The target was a bacterial mRNA interferase, a type of toxin that cleaves messenger RNA. Its binding site comprised a patch of β-strands and the adjoining loops, and the binder was a 122-residue nanobody, numbered here sequentially rather than by an antibody scheme. All structures and binding effects described below were computed, not measured.

Target sequence: MRGEIWGANLDPTKGREQSGTRPVLIVSVDPFNQGPAQLAIVIPLTRTDKRVRSHVPIAPPEGGLDERSFVMCEAVRSVSKERLTQRWGAVSGQTLAAVEERLRFLMGL

Starting nanobody: QLQLVESGGGLVQPGGSLRLSCAASGFTVSNQHMAWVRQPHGKGLEYIATIRAWVGSKWYSDSVKGRFTISRDNAKNTLYLQMNSLKPEDTAMYYCAKTFYDRNNEPVIDYKGQGTQVTVSS

Computed backbone of the complex, before any changes:
């Protein structure tokens, strides 16, 4: 679902680290998420504050997170839905709006 | 197929200790928000301990804080609950659960095991 945070394995060649799952925010619309392509468009999160405009901060407990995190909007990508392993939580409408603003900024829209 | 199998329950005297185990299959315990919940006979479910997926932050209800410890062993894909200083009011069916948090930051049980009975007899 759009706005959910999931644990995802974004590096399948390194595969099996049990603590190596990284949070991602689903930003694709639900008709696409439920569509036949078996893809979702996601933005990975990091714990590193790089103080850049394209990052949106999220504070615990939002999204099911337990540490202050940053949505790296410049790192938006498609992934196979099989890489979305575990549902963790969901962000607020305000956070989604902030992410949308960053994506528009990055694309010159 | 997802499976959570609790074990380690039993009859114990007040002040005693037990360690509950929850063997997981079909997913990796360290990649998931996990919880122990309990249900006294004829009553509702109570969350007693949680551990979150990303950095492993722990939470305990006031009724067990200082007495119970949640932990996990990634090599065995197993969640644990160490229960010390047990009281008769700890008597309940104990369940292992994988969870997520809704938009209100409330825990939601995604899947729950069959449970293991703990009885603390006076």
């Amino acid at each position: 679902m759009r706005g959910e945070i999931w644990g995802a394995n974004l590096d399948p060649t390194k595969g099996r680290e049990q603590s190596g799952t990284r949070p991602v925010l689903i930003v694709s619309v639900d008709p696409f998420n439920q569509g036949p392509a078996q893809l979702a468009i996601v933005i990975p999160l990091t714990r590193t504050d790089k103080r850049v405009r394209s990052h949106v901060p999220i504070a615990p407990p939002e999204g099911g997170l337990d540490e202050r995190s940053f949505v790296m909007c410049e790192a938006v990508r498609s992934v196979s839905k099989e890489r979305l392993t575990q549902r963790w939580g969901a962000v607020s409408g305000q956070t989604l709006a902030a992410v949308e603003e960053r994506l528009r900024f990055l694309m010159g829209l | 197929q997802l499976q959570l199998v609790e074990s380690g329950g039993g009859l114990v005297q007040p002040g005693g200790s037990l360690r509950l185990s929850c063997a997981a299959s079909g997913f990796t315990v360290s990649n998931q928000h996990m919880a122990w919940v309990r249900q006294p006979h004829g009553k509702g479910l109570e969350y007693i301990a949680t551990i979150r997926a990303w950095v492993g932050s722990k939470w305990y209800s006031d009724s067990v804080k200082g007495r119970f410890t949640i932990s996990r062993d990634n090599a065995k894909n197993t969640l644990y609950l160490q229960m010390n200083s047990l009281k008769p009011e700890d008597t309940a069916m104990y369940y292992c659960a994988k969870t997520f948090y809704d938009r209100n930051n409330e825990p939601v049980i995604d899947y729950k095991g069959q449970g293991t009975q703990v009885t603390v007899s006076s």

In the starting model, binder W54 lay against target P23, R47, L65 and W88. The backbone of binder residues 55–57 hydrogen-bonded to target D66 in a loop, and binder Y101 paired backbone to backbone with target W88 in a strand.

In round 1, H33->N + V55->L produced tighter predicted binding than the start. Binder N33 kept the histidine's hydrogen bond to the target W88 backbone but lost its packing there and its bond to target G64. Binder L55 still engaged target D66 and E67, though not R47. Elsewhere, binder Y101 gained a backbone bond to target A90, while binder N31 left target T21. Neither substitution could be credited alone, and both entered the running best.

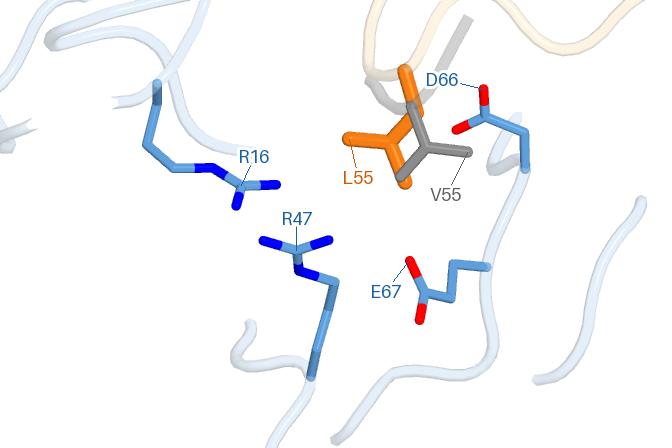
V55->L beside target R47, D66 and E67, with the old side chain gray, the new one orange and target residues blue. The close-ups each come from a single predicted structure, whose polar contacts are dashed; the description keeps to bonds found in a majority of the models.

In round 2, the expected effect of R52->N on affinity was beneficial. Arginine had rested on target P61, G64 and D66 and hydrogen-bonded to the G64 and L65 backbones. Asparagine retained only the G64 bond and D66 packing, while binder Y101 gained contact with target P61. A short, neutral amide may have fitted this loop at less conformational cost. N52 was carried forward.

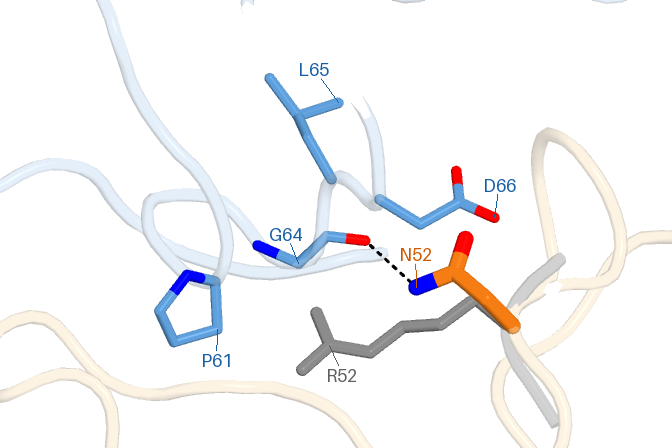
R52->N beside target P61, G64, L65 and D66.

Round 3, N33->F, amounted to a large downgrade in modelled binding. The hydrogen bond to the target W88 backbone disappeared, phenylalanine found no lasting contact, and binder N105 lost target E62. The position probably needed a polar group to meet the target backbone, so N33 stayed.

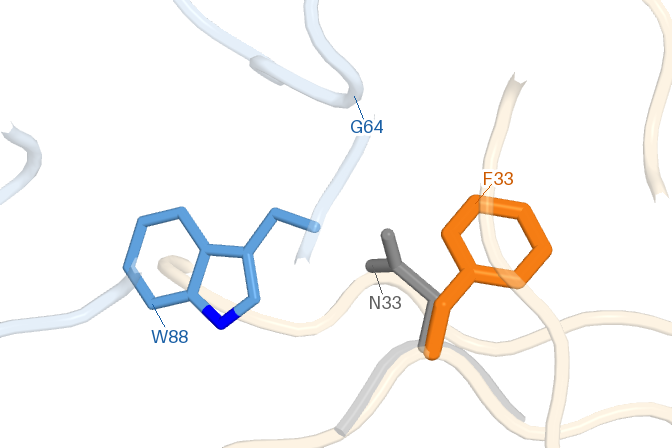
N33->F beside target G64 and W88.

Once N52->K was introduced in round 4, the nanobody was predicted to bind far more loosely. Asparagine had engaged target G64 and D66, whereas the lysine variant could not be placed reliably. Together with round 2, this suggested that long, positive side chains suited the position poorly, and N52 was retained.

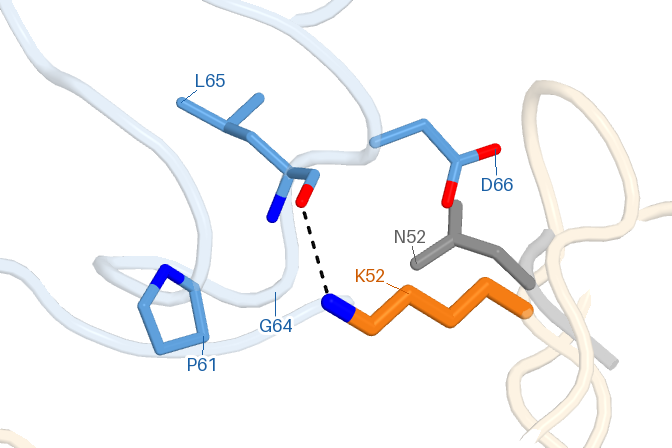
N52->K beside target P61, G64, L65 and D66.

The round 5 variant, N52->R + S57->M + F100->Y, was a much weaker predicted binder than the running best. Binder M57 still touched target D66 but lacked the serine's hydrogen bonds to it. Binder R52 added a bond to the target L65 backbone, and binder Y100 reached beyond target R87 to W88 and G89. The lost D66 bonds and restored arginine were plausible causes, although this round did not separate them. The set was discarded.

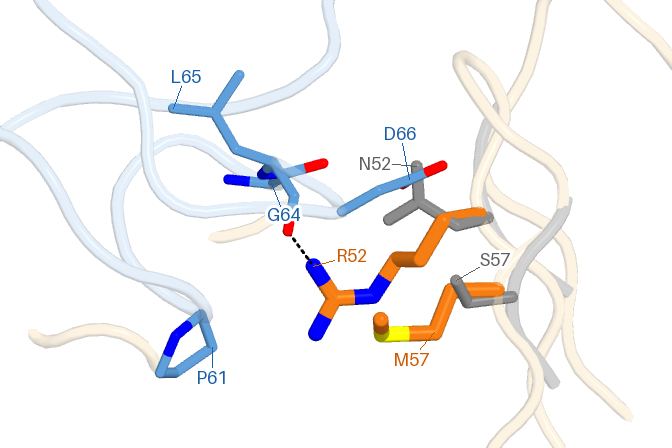
N52->R + S57->M beside target P61, G64, L65 and D66.

Following F100->S in round 6, the complex showed severely impaired binding in the model. Serine hydrogen-bonded to target R87, against which phenylalanine had packed. An aromatic ring offers arginine a broad surface, which a small hydroxyl apparently could not replace. F100 remained.

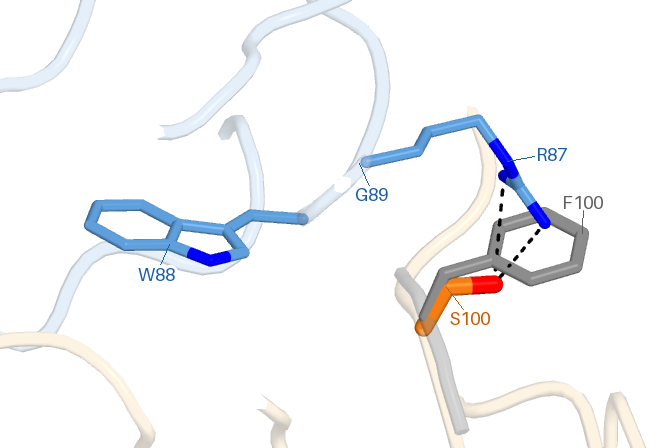
F100->S beside target R87, W88 and G89.

In round 7, N33->L + Y101->T + D110->P produced far weaker predicted binding and was dropped. Previously, binder N33 had bonded to the target W88 backbone, binder Y101 had paired with target W88 and A90, and binder D110 had formed a salt bridge with target R87. Leucine and proline lack the polar groups they replaced, but with no dependable pose the loss could not be traced to any one change.

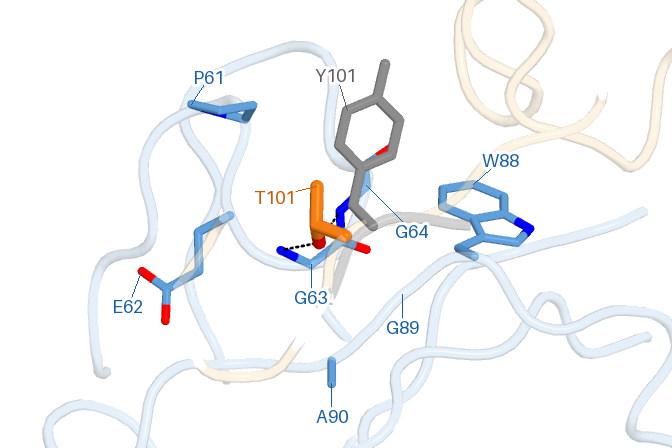
Y101->T beside target P61, G64, W88 and A90.

In round 8, the computed effect of Q32->N + F100->Y + Y101->V on affinity was favorable. Binder N32 settled against target Q86, which glutamine had only grazed, and binder Y100 covered target G89 as well as R87. Binder V101 gave up target P61 but preserved the backbone pairing with W88 and A90, while binder N33 gained a bond to the target G64 backbone. The smaller residues may have allowed closer seating, though the gain belonged to the set. All three joined the running best.

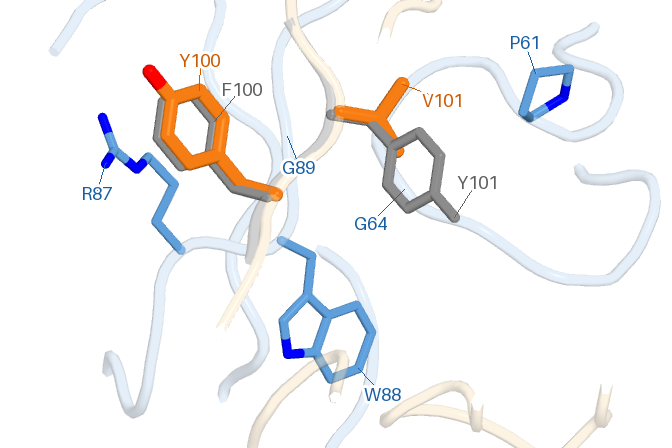
Y101->V + F100->Y beside target P61, G64, R87, W88 and G89.

Round 9, V101->F, was a predicted downgrade to binding. Phenylalanine kept the backbone pairing and G64 contact on the target and added packing on P61, so the contacts did not explain the decline. A ring may simply have fitted less comfortably than valine, which was kept.

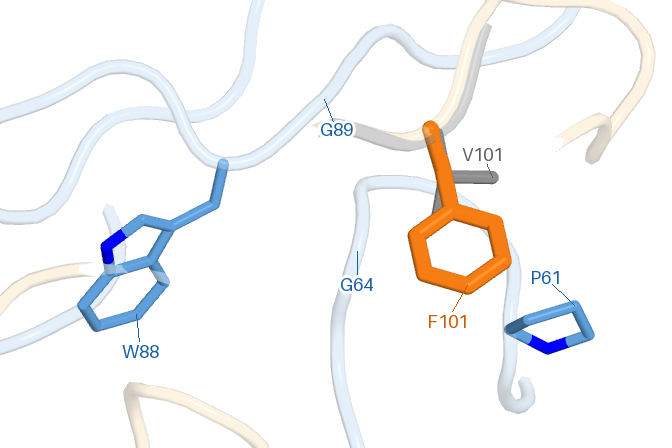
V101->F beside target P61, G64, W88 and G89.

With Y100->E + V101->I in place in round 10, the nanobody was expected to bind much more loosely. No credible arrangement emerged to show whether the contacts along target residues 87–90 survived. Although glutamate could in principle pair with target R87, removing the ring may have mattered more, as in round 6. Neither substitution was kept.

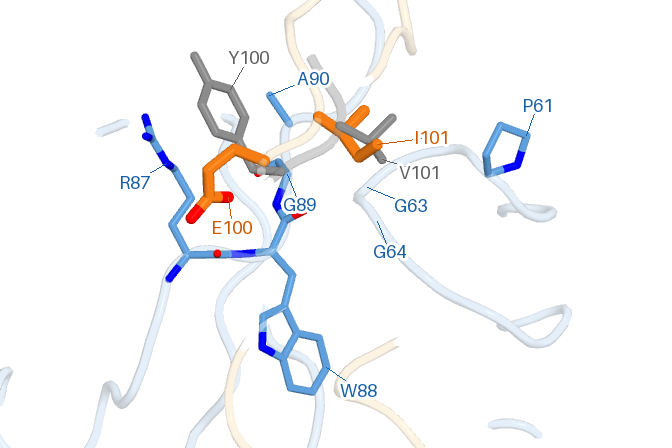
Y100->E + V101->I laid onto the earlier design's pose, beside target G64, R87, W88 and G89.

Set against the running best, the N32->Y variant of round 11 was a far weaker binder by prediction. Asparagine had rested on target Q86, and the tyrosine variant had no well-defined position on the target. The ring was perhaps too large for this spot, and N32 stayed.

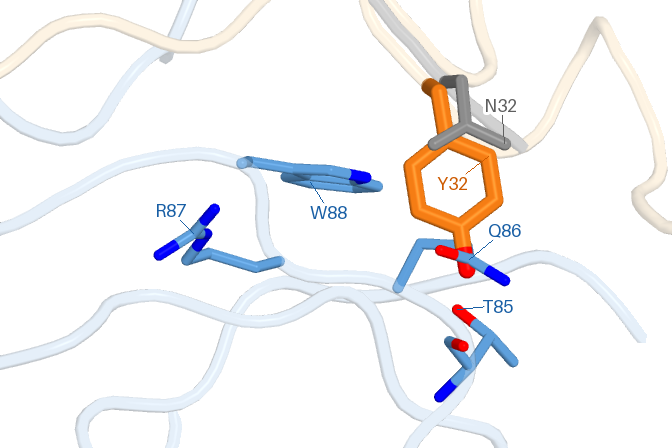
N32->Y laid onto the earlier design's pose, beside target T85, Q86, R87 and W88.

Following F27->N + N31->T in round 12, modelled binding was essentially unchanged. Binder N27 hydrogen-bonded to target Q86, which phenylalanine had scarcely reached. Binder T31 kept the bond to target W88, made through the binder backbone and so probably tolerant of a side-chain swap. The pair was not adopted.

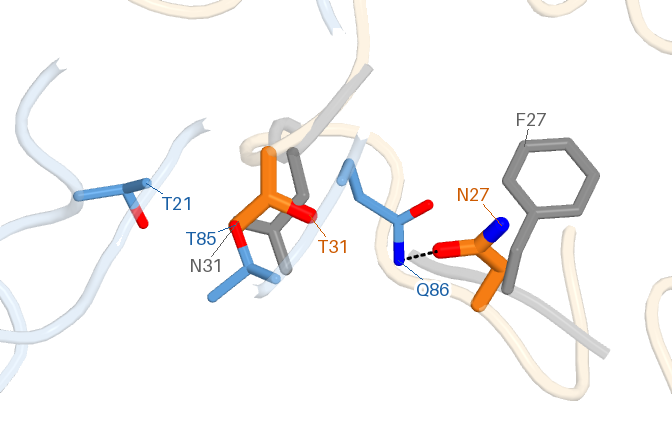
F27->N + N31->T beside target T21, T85 and Q86.

In round 13, N32->D + A53->L gave much weaker computed binding and was set aside. Binder N32 and A53 had lain against target Q86 and W88, respectively, but the variant's placement was uncertain. Either a new charge near Q86 or extra bulk against W88 could have been responsible.

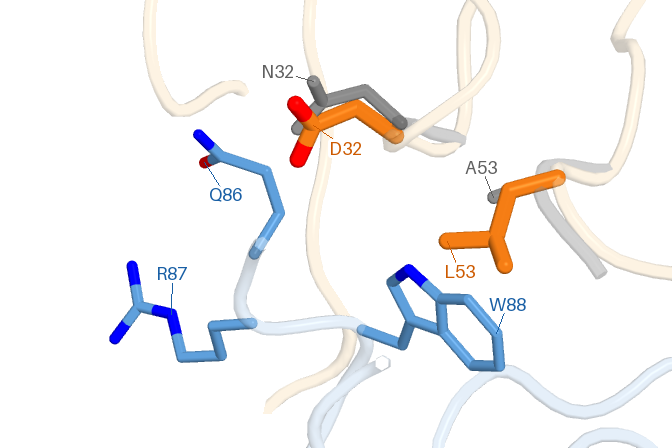
N32->D + A53->L laid onto the earlier design's pose, beside target Q86, R87 and W88.

In round 14, the predicted effect of L55->E + Y100->L on affinity was strongly detrimental. Binder E55 exchanged packing on target R47 for a salt bridge, and binder L100 touched target R87 and W88 rather than R87 and G89. Repulsion from the acidic target D66 and E67, or loss of the ring at binder position 100, may have outweighed the new ion pair. The running best stood.

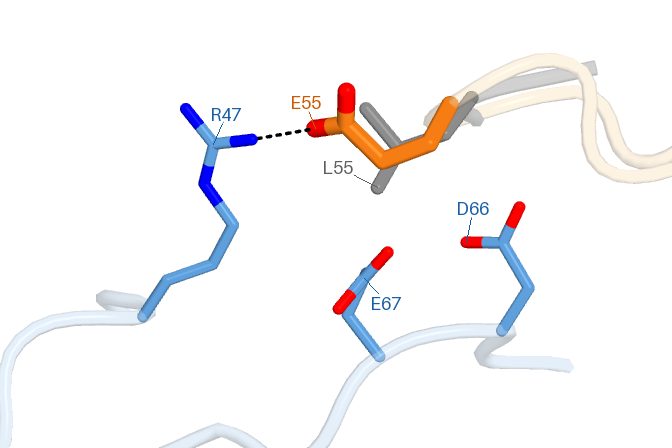
L55->E beside target R47, D66 and E67.

Round 15, N52->R, represented a downgrade in expected binding. Arginine still touched target D66 but made no hydrogen bond to the G64 backbone, and binder W54 lost target E67. Arginine had trailed asparagine in round 2 even with that bond intact, so its length or charge was the likelier problem. N52 was again retained.

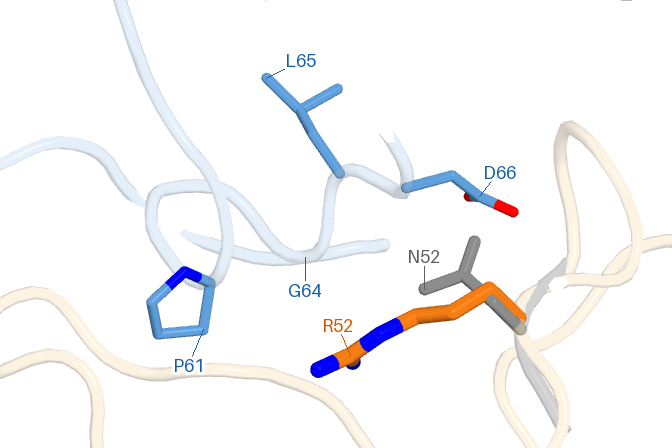
N52->R beside target P61, G64, L65 and D66.

Once L55->S + V101->Y was applied in round 16, the modelled nanobody bound far more loosely. Binder S55 traded leucine's packing for hydrogen bonds to target R47 and E67, and binder N31 and W54 also gained bonds. However, binder Y101 lacked the backbone bond to target A90, binder N33 lost target G64, and binder Y100 lost target G89. The new polar contacts apparently did not compensate, and the variant was rejected.

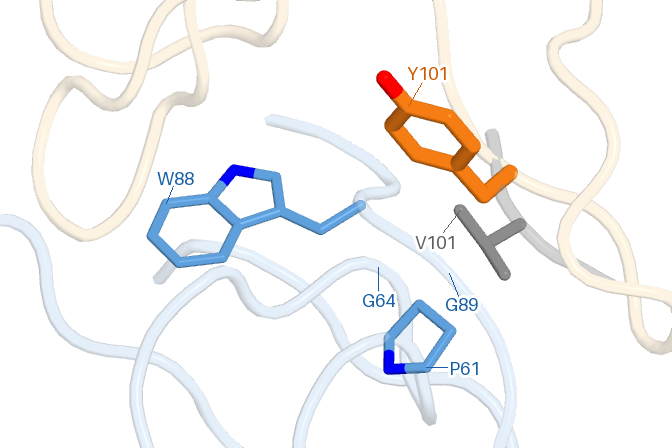
V101->Y beside target P61, G64, W88 and G89.

The round 17 variant, N32->Y + L55->E + V101->R, was predicted to be a much weaker binder than the running best. It could not be positioned with confidence, leaving the former contacts with target Q86, D66 and G64 unresolved. N32->Y had been damaging alone and might have sufficed here. None of these changes was kept.

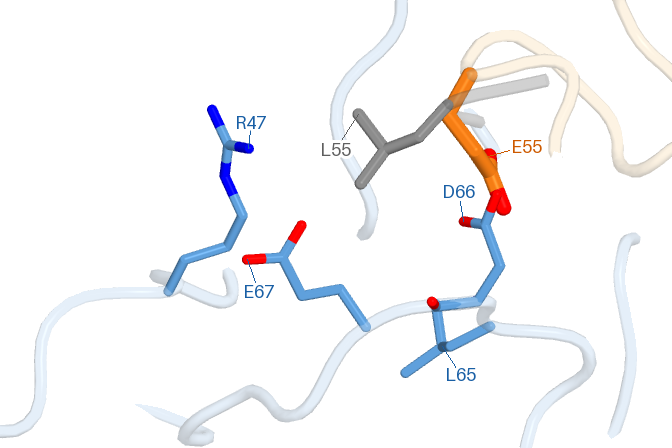
L55->E laid onto the earlier design's pose, beside target R47, L65, D66 and E67.

Following Y100->M + V101->L in round 18, the complex showed greatly impaired predicted binding. Binder Y100 had covered target R87 and G89, and binder V101 had met target G64, W88 and A90, but their replacements yielded no trustworthy pose. Hydrophobicity alone seemed insufficient at this pair of positions, and the variant was discarded.

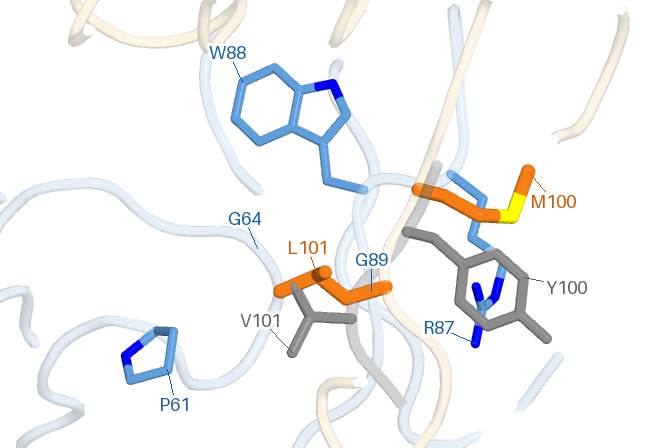
Y100->M + V101->L beside target P61, G64, R87, W88 and G89.

The best design overall was that of round 8, carrying Q32->N + H33->N + R52->N + V55->L + F100->Y + Y101->V. It was predicted to bind far better than the start, with a confidently modelled interface.

Final nanobody: QLQLVESGGGLVQPGGSLRLSCAASGFTVSNNNMAWVRQPHGKGLEYIATINAWLGSKWYSDSVKGRFTISRDNAKNTLYLQMNSLKPEDTAMYYCAKTYVDRNNEPVIDYKGQGTQVTVSS

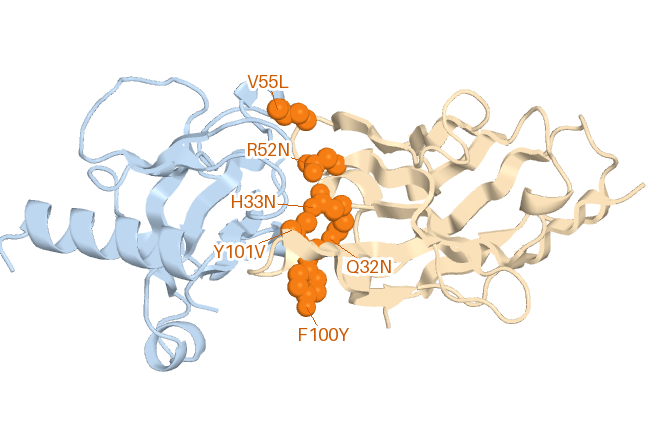
The whole final complex, with the target pale blue, the binder pale orange and side chains that differ from the start as orange spheres.

Overall, the predictions favored a binder that gripped both the target strand at residues 86–90 and the target loop at 64–67. Along the strand, they favored a compact amide at binder position 32 against target Q86, an aromatic ring at 100 against target R87, and valine at 101 with its backbone paired to target W88 and A90. Asparagines at binder positions 33 and 52 supplied short polar groups for the target backbone, and leucine at 55 packed against target R47, D66 and E67. Binder A53 and W54 on target W88, binder G56 and S57 on target D66, and binder D110 on target R87 also carried the interface, although none was tested alone.

The predictions disfavored bulky rings at binder positions 32 and 101, phenylalanine at 33, long positive side chains at 52 and loss of the ring at 100. Polar replacements at 55 also fared poorly, though only in combinations. An added hydrogen bond or salt bridge did not by itself signal better predicted binding, particularly when it came at the expense of packing.